Interviewer: The target is threonylcarbamoyl-AMP synthase from Dorcoceras hygrometricum.

Target sequence: MEDYAQEAVKVVKVGKVITVPTDTLYGFACSMDAVHRIYEIKGRKYTSPLAICVGDVEDIQHFVVTDHLPNGLLNSLLPGPVTLVLRRGVSSILEKSLNSGLESIGVRVPDCNFIRLIARGSGSALALTSANLSGHTSSLDIKDFENLWKYCAYIYDGGVIPSDRAGSRVVDLTEP

Starting nanobody, numbered sequentially along the chain: EVQLVESGGGLVQAGGSLRLSCVASGIIDSGGNMAWYRQPPGNERDWVATIIGGLTSYADSVKGRFTVSRDNAKNTLYLQMNSLEPEDTATYYCWDALHEIWGQGTLVTVSS

Modelled complex:
Amino acid sequence: MEDYAQEAVKVVKVGKVITVPTDTLYGFACSMDAVHRIYEIKGRKYTSPLAICVGDVEDIQHFVVTDHLPNGLLNSLLPGPVTLVLRRGVSSILEKSLNSGLESIGVRVPDCNFIRLIARGSGSALALTSANLSGHTSSLDIKDFENLWKYCAYIYDGGVIPSDRAGSRVVDLTEP
Amino acid sequence: EVQLVESGGGLVQAGGSLRLSCVASGIIDSGGNMAWYRQPPGNERDWVATIIGGLTSYADSVKGRFTVSRDNAKNTLYLQMNSLEPEDTATYYCWDALHEIWGQGTLVTVSS
């Protein structure tokens, strides 16, 4: 487990996309400065929101505005199969090209140790999206997206993910 | 630095078979994405097949006829091409995704 995560960190740091399992679906992940590669795969415009994967809940405040949230709220929701929508804010350390022109971003801390180790090792956060074409069914098994394997430097096969195809639950926390 | 060298191309009749080889020099990751692409005369380079770890994936036009495999001990990627058709005529290139390196290509000509 940890040896594969350390190798994945090296791959992400050289600007490549990897396939990783999460607590909901398989995802495409890359470093923040390589997010354009994900848009090329998915056909999304730069203005379409992606999520970020943060390794630890306490680090979320470095990327997004959390001052308005009740104490303990983040830890009651995360880690888990939830995407929190939060304001980026003026002091965010996020790469400018990520969600350019959008004030908010999705934040994940998946209940999946492997991707969290990679996020920590990257020194920041990972850009994260579901492993599918935009508008298509999300993937529980690497075989569900064989036509997209060619875009990834590595595929980390965690087996069939035991959840439905609905993905994470979105919770909008942009307002007080 | 990693270099890729393809071989095994040539002239073959329709219905025939060829096996292409791609030998990598230098250190490559045995589990990484390696692929075959082809460039038909006067056309753009098209994806043919990918191997990542033990997983393989193929373009629809070659499924069931082509098989990609890898021998990590020899740092060699293979493309077994069966039931060749004139439309398979192209220069075939080996690709290593991690280093973003192409080989020089090997020409396959399939006569009718």
């Amino acid at each position: 487990m940890e040896d594969y995560a350390q190798e994945a960190v090296k791959v992400v740091k050289v600007g490549k996309v990897i396939t990783v399992p999460t607590d909901t679906l398989y995802g495409f992940a890359c470093s923040m400065d390589a997010v354009h590669r994900i848009y090329e795969i998915k056909g999304r415009k730069y203005t379409s929101p992606l999520a970020i994967c943060v390794g630890d809940v306490e680090d979320i405040q470095h990327f997004v505005v959390t001052d308005h949230l009740p104490n303990g709220l983040l830890n009651s929701l995360l880690p888990g199969p939830v995407t929190l929508v939060l304001r980026r804010g003026v002091s965010s350390i996020l790469e400018k090209s990520l969600n350019s022109g959008l004030e908010s971003i999705g934040v994940r801390v998946p209940d999946c140790n492997f991707i969290r180790l990679i996020a920590r090792g990257s020194g920041s956060a990972l850009a994260l999206t579901s492993a599918n074409l935009s508008g298509h069914t999300s993937s529980l098994d690497i075989k569900d997206f064989e036509n997209l394997w060619k875009y990834c430097a590595y595929i980390y096969d965690g087996g069939v993910i035991p959840s439905d195809r609905a993905g994470s639950r979105v919770v909008d926390l942009t307002e007080p | 630095e990693v270099q890729l060298v393809e071989s095994g191309g040539g002239l073959v009749q329709a219905g025939g078979s060829l096996r292409l080889s791609c030998v990598a020099s230098g250190i490559i990751d045995s589990g990484g994405n390696m692929a075959w692409y082809r460039q038909p005369p006067g056309n753009e380079r098209d994806w043919v097949a990918t191997i990542i770890g033990g997983l393989t994936s193929y373009a629809d036009s070659v499924k069931g006829r082509f098989t990609v495999s890898r021998d990590n001990a020899k740092n060699t990627l293979y493309l077994q091409m069966n039931s060749l058709e004139p439309e398979d005529t192209a220069t075939y290139y080996c690709w290593d995704a991690l280093h973003e390196i192409w080989g020089q290509g090997t020409l396959v000509t399939v006569s009718s």

Designer: Every structure and effect here is computed, not measured, and comes from comparing predicted interfaces.

Interviewer: What does Asp29→His + Leu55→Arg do to the nanobody?

Designer: It ranks about the same, so the starting sequence remains the working design. In CDR1, His29 trades the aspartate's hydrogen bond and packing with target Tyr154 for similar contacts with target Glu7. In CDR2, Arg55 forms salt bridges to the target's Asp141 and Asp157 and still lies against Ile142 and Trp149, but leaves Ile155. Gains and losses may simply cancel.

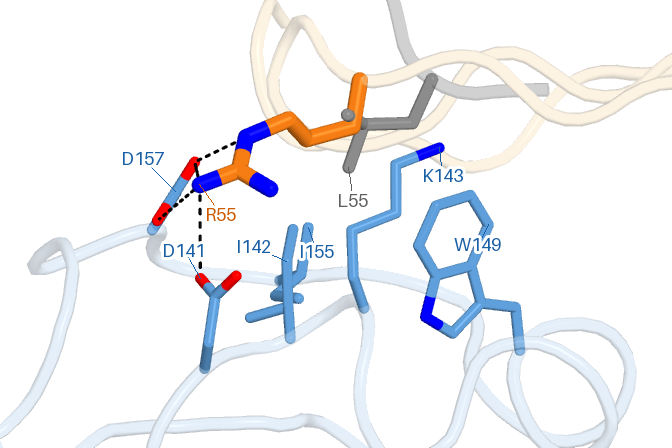
Leu55→Arg near Asp141, Ile142, Trp149, Ile155 and Asp157, with the old side chain gray, the new one orange and target residues blue. Only one of the repeated predictions is pictured each time, with dashes for its possible hydrogen bonds; a bond that most other predictions lack is treated as absent in the text.

Interviewer: How about Ile52→Val + Leu98→Ile?

Designer: Predicted affinity increases, and this becomes the working design. Val52 in CDR2 gives up target Trp149 but holds on to Tyr154 and Ile155. In CDR3, Leu98 only grazes the target, whereas Ile98 rests against Tyr154. Branching close to the backbone may suit the space around that ring, though neither change can take the credit alone.

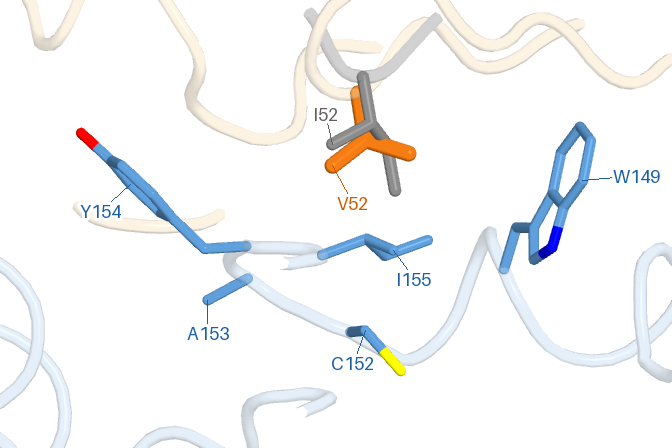
Ile52→Val beside the target's Trp149, Tyr154 and Ile155.

Interviewer: And Asn33→Ile + Ile98→Tyr?

Designer: That candidate ranks far lower, with no reliable binding pose. Asn33 in CDR1 hydrogen-bonds to the backbone of target Lys150 and Cys152, which an isoleucine side chain cannot do. Tyrosine may also be too bulky where Ile98 meets target Tyr154.

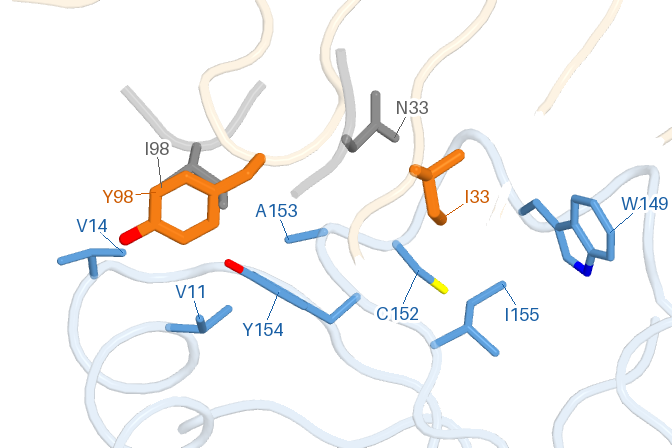
Asn33→Ile + Ile98→Tyr, with target residues including Val11, Cys152, Ala153 and Tyr154.

Interviewer: What happens in CDR2 with Leu55→Ile + Ser57→Glu?

Designer: Computed binding goes down sharply, and the nanobody's placement becomes uncertain. Leu55 fits against the target's hydrophobic Ile142, Trp149 and Ile155, where a differently branched side chain may sit poorly. Ser57 lies near target Glu146, so a glutamate could be repelled.

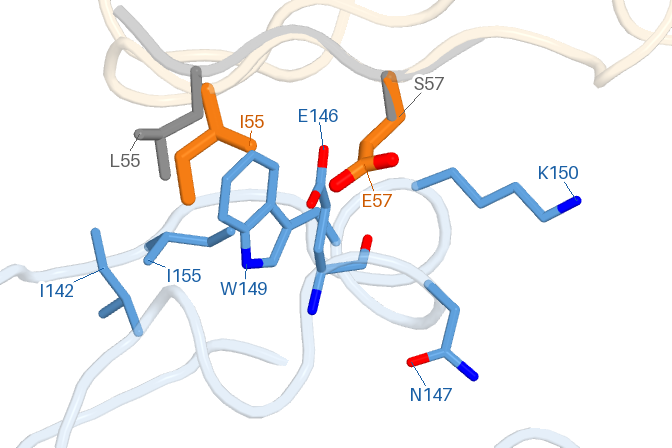
Leu55→Ile + Ser57→Glu overlaid on the earlier pose, near target Ile142, Glu146, Trp149 and Ile155.

Interviewer: Where does Gly32→Ser + Glu100→Ser land?

Designer: It ranks worse. Ser32 in CDR1, like the glycine, only brushes target Ala153 and Tyr154. In CDR3, Glu100's salt bridges to target Lys16 and Arg37 give way to a serine hydrogen bond with Lys16. New hydrogen bonds appear from CDR1, but the nanobody's Asn33, Trp47 and Thr50 lose contacts with target Lys150. That shift or the lost charge could be the cost.

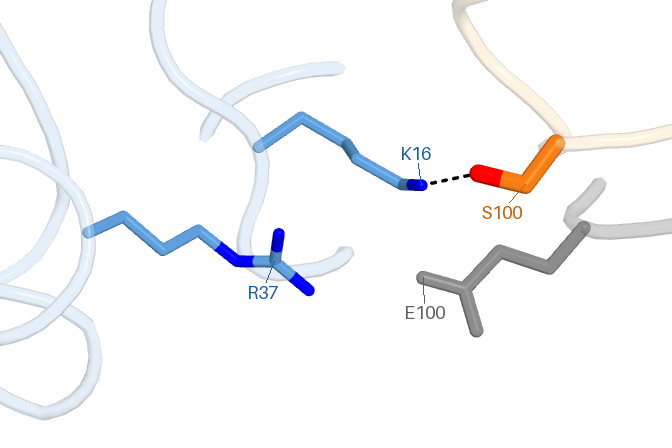
Glu100→Ser with the target's Lys16 and Arg37.

Interviewer: What about Gly31→Arg + Asn33→Pro in CDR1?

Designer: The pair is predicted to be very harmful, and no dependable pose emerges. Gly31 has little contact to lose. Proline, however, lacks both Asn33's side-chain amide and a backbone NH, so it could disrupt the hydrogen bonds to target Lys150, Cys152 and Ala153.

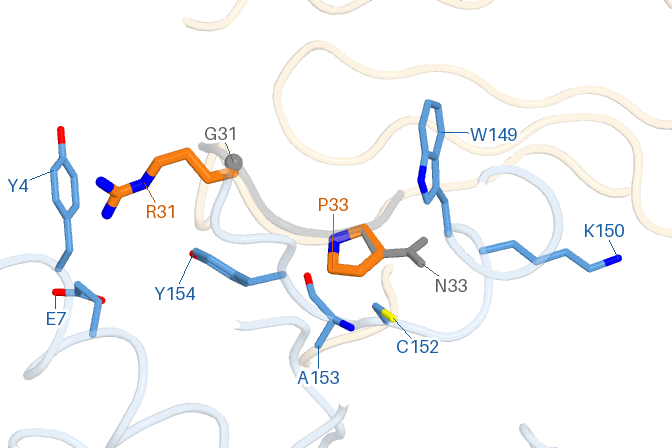
Gly31→Arg + Asn33→Pro superimposed on the earlier pose, with target Tyr4, Glu7, Lys150, Cys152 and Ala153.

Interviewer: Suppose CDR3 takes Ile98→Leu + Glu100→Lys.

Designer: Predicted affinity decreases greatly, leaving the pose unresolved. Lys100 puts a positive charge where glutamate pairs with the target's positive Lys16 and Arg37, so repulsion is plausible. Returning to leucine may also loosen the packing on target Tyr154.

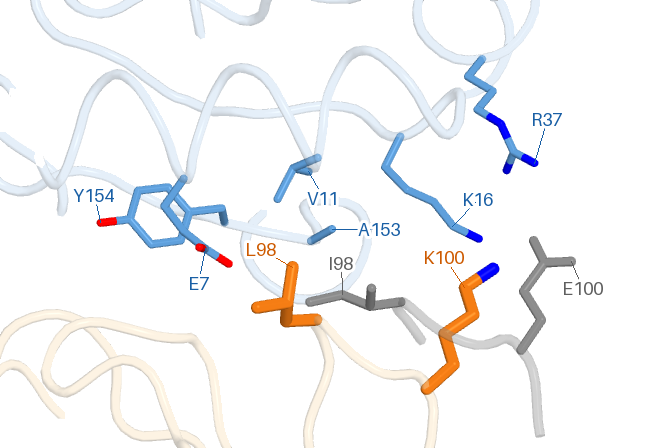
Ile98→Leu + Glu100→Lys near target Lys16, Arg37 and Tyr154.

Interviewer: How does Gly32→Ala + Val52→Ile compare?

Designer: It ranks lower than the working design. Ala32 adds no real contact, while Ile52 reaches target Trp149 at the expense of Tyr154. Valine may fit better, or the loop may need glycine's flexibility at 32.

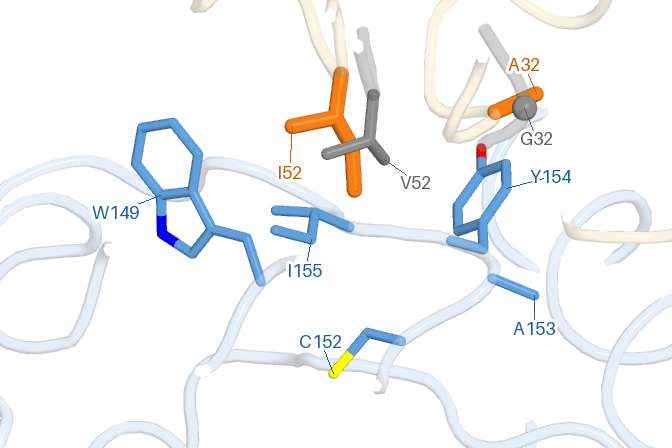
Gly32→Ala + Val52→Ile beside target Trp149, Ala153, Tyr154 and Ile155.

Interviewer: And Leu55→Arg + Ile98→Leu?

Designer: Computed binding goes down a long way, without a trustworthy pose. This replaces the side chains that sit against target Ile142, Trp149, Ile155 and Tyr154. Yet Arg55 and Leu98 coexist in the first candidate, alongside His29 and Ile52, so their effect seems to depend on the surrounding sequence.

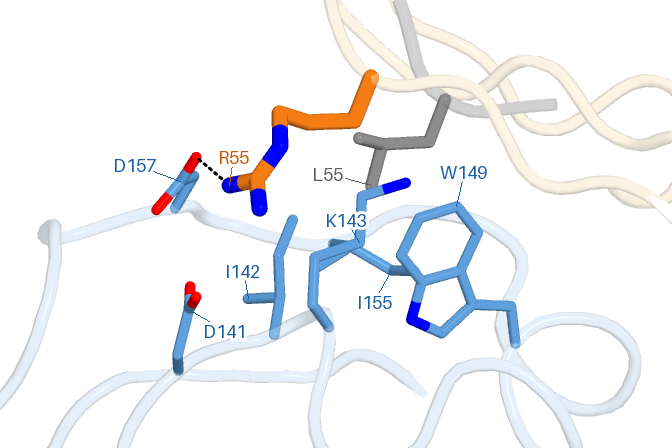
Leu55→Arg with target Asp141, Ile142, Trp149, Ile155 and Asp157.

Interviewer: What comes of Gly54→Arg + Glu100→Asp?

Designer: Together they are predicted to be helpful, and both enter the working design. Position 54 in CDR2 makes no lasting target contact with either residue. The shorter Asp100 keeps the negative charge but loses the salt bridges, only skimming target Lys16. The contacts don't explain the gain, though it suggests those bridges are dispensable.

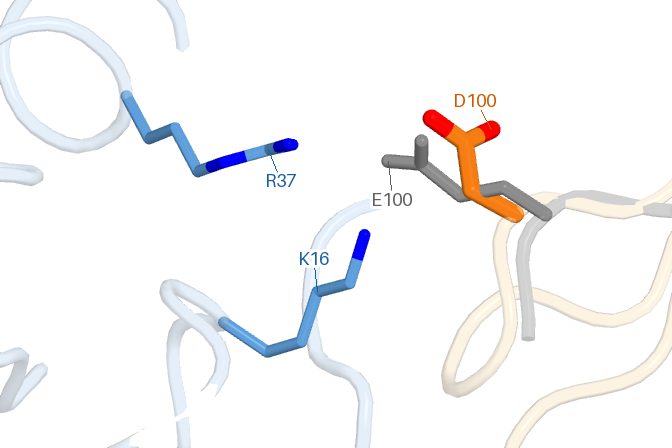
Glu100→Asp alongside target Lys16 and Arg37.

Interviewer: What is the effect of Gly32→Tyr + Asn33→Ile?

Designer: The candidate ranks much worse and has no convincing pose. Again, isoleucine cannot reproduce Asn33's side-chain hydrogen bonds to the target backbone. A large ring replacing Gly32 could also crowd target Ala153 and Tyr154.

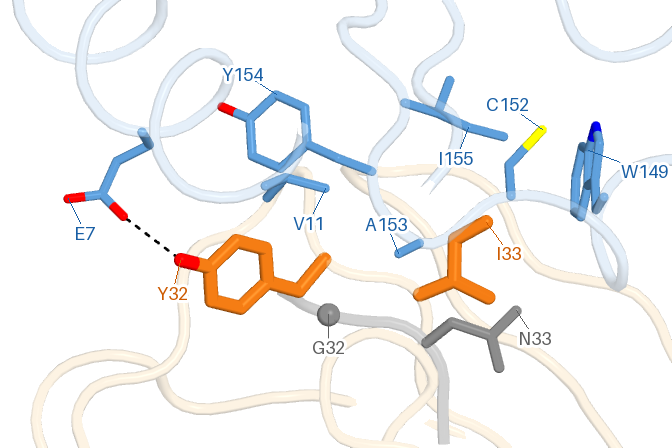
Gly32→Tyr + Asn33→Ile near target Cys152, Ala153 and Tyr154.

Interviewer: How does Asp29→Asn + Leu55→Arg fare?

Designer: Predicted affinity decreases steeply. Asn29 moves from target Tyr154 to Glu7. Arg55 forms salt bridges to target Asp141 and Asp157 but abandons the leucine's contacts with Trp149 and Ile155. Nanobody Asn33 and Trp47 also lose their hold on target Lys150. Here the salt bridges apparently cannot make up for the disturbed packing.

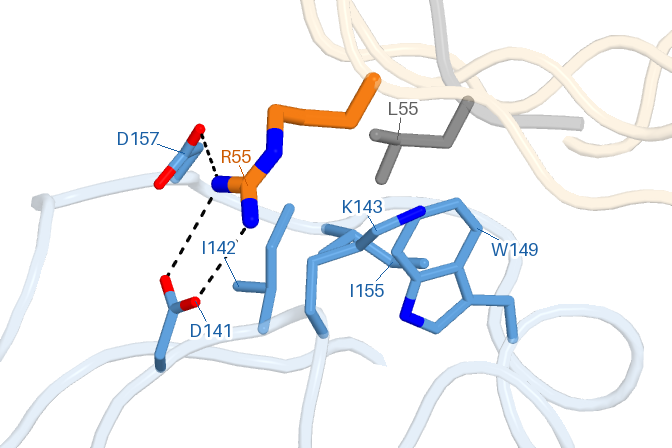
Leu55→Arg among target Asp141, Ile142, Lys143, Trp149, Ile155 and Asp157.

Interviewer: What about Ser30→Pro + Gly31→Arg in CDR1?

Designer: Computed binding goes up, and the working design takes both changes. Where glycine hardly reaches target Tyr154, Arg31 lies against Tyr4 and Tyr154 and forms a salt bridge with Glu7. Arginine suits that spot, offering a long chain to the rings and a positive tip to the acid. Pro30, like the serine, makes no steady contact but may stiffen the loop. In hindsight, Pro33 looks the likelier problem in the earlier Arg31 candidate.

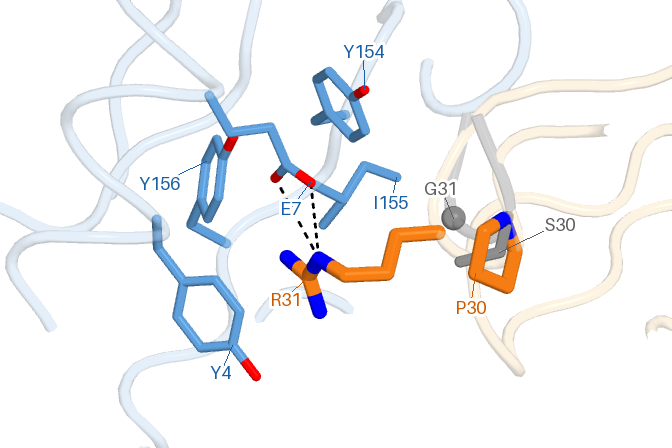
Ser30→Pro + Gly31→Arg with target Tyr4, Glu7 and Tyr154.

Interviewer: And Asn33→Asp + Ser57→Tyr?

Designer: This ranks far lower, with no settled pose. Aspartate resembles asparagine in shape, but its charged side chain cannot donate hydrogen bonds to the backbone carbonyls around target Lys150 and Cys152. Tyr57 also adds bulk where serine just grazes target Glu146 and Trp149.

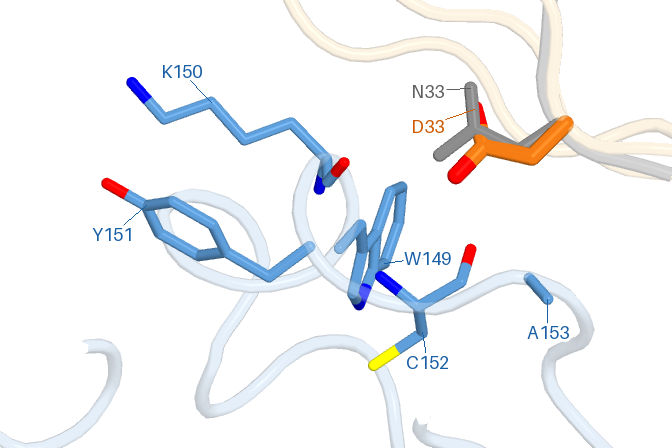
Asn33→Asp laid over the earlier pose, beside target Lys150, Cys152 and Ala153.

Interviewer: What does Val52→Thr + Ser57→Ala do?

Designer: It is predicted to be strongly harmful, and the pose is again unreliable. Threonine has valine's shape but brings a hydroxyl to the hydrophobic contact with target Tyr154 and Ile155. Ala57 removes a hydroxyl near target Glu146. Either could matter.

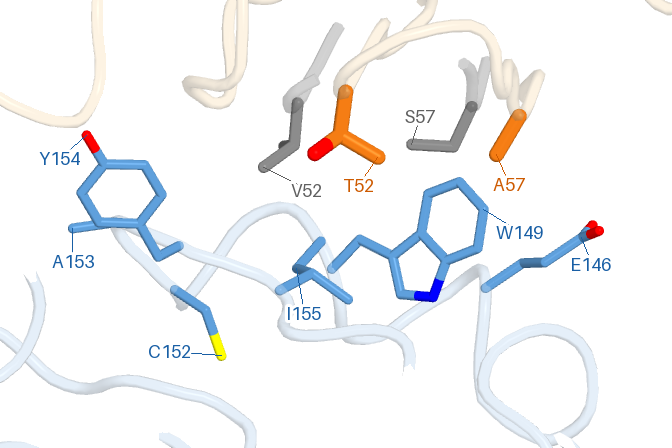
Val52→Thr + Ser57→Ala near target Glu146, Trp149, Tyr154 and Ile155.

Interviewer: Which design comes out best overall?

Designer: The one carrying Ser30→Pro + Gly31→Arg + Ile52→Val + Gly54→Arg + Leu98→Ile + Glu100→Asp. It ranks far higher than the start, with a confidently predicted interface.

Its sequence is: EVQLVESGGGLVQAGGSLRLSCVASGIIDPRGNMAWYRQPPGNERDWVATIVGRLTSYADSVKGRFTVSRDNAKNTLYLQMNSLEPEDTATYYCWDAIHDIWGQGTLVTVSS

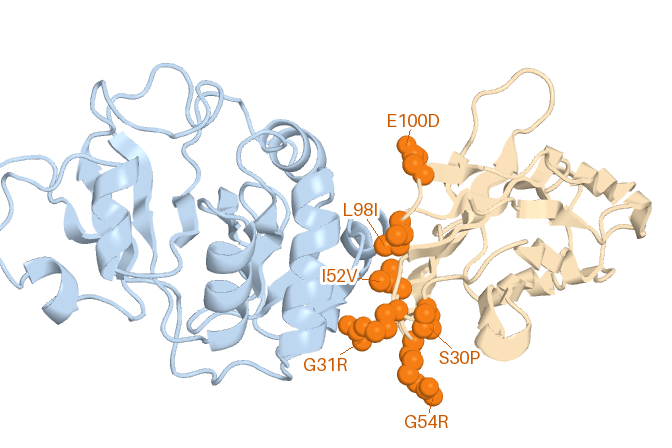
The whole final complex, with the target pale blue, the nanobody pale orange and side chains that differ from the start as orange spheres.

Interviewer: So what does this target want from a binder?

Designer: The predictions favor a binder that grips the target from Trp149 to Ile155. On the nanobody, that means Asn33 hydrogen-bonding to the target backbone, with Trp47 and Thr50 against target Lys150. It means hydrophobic Val52 and Ile98 around target Tyr154, and Leu55 on the patch formed by Ile142, Trp149 and Ile155. Arg31 extends the interface to target Tyr4 and Glu7, while Asp29 hydrogen-bonds to Tyr154 despite lying near Glu7's like charge. The favored designs also keep Gly32, Ser57 and an acidic residue at 100.

The predictions discourage replacing Asn33, enlarging position 32, making 52 polar, putting a positive charge at 100, or trading Leu55's packing for salt bridges. Since every change comes paired with another, these preferences for individual positions remain inferences.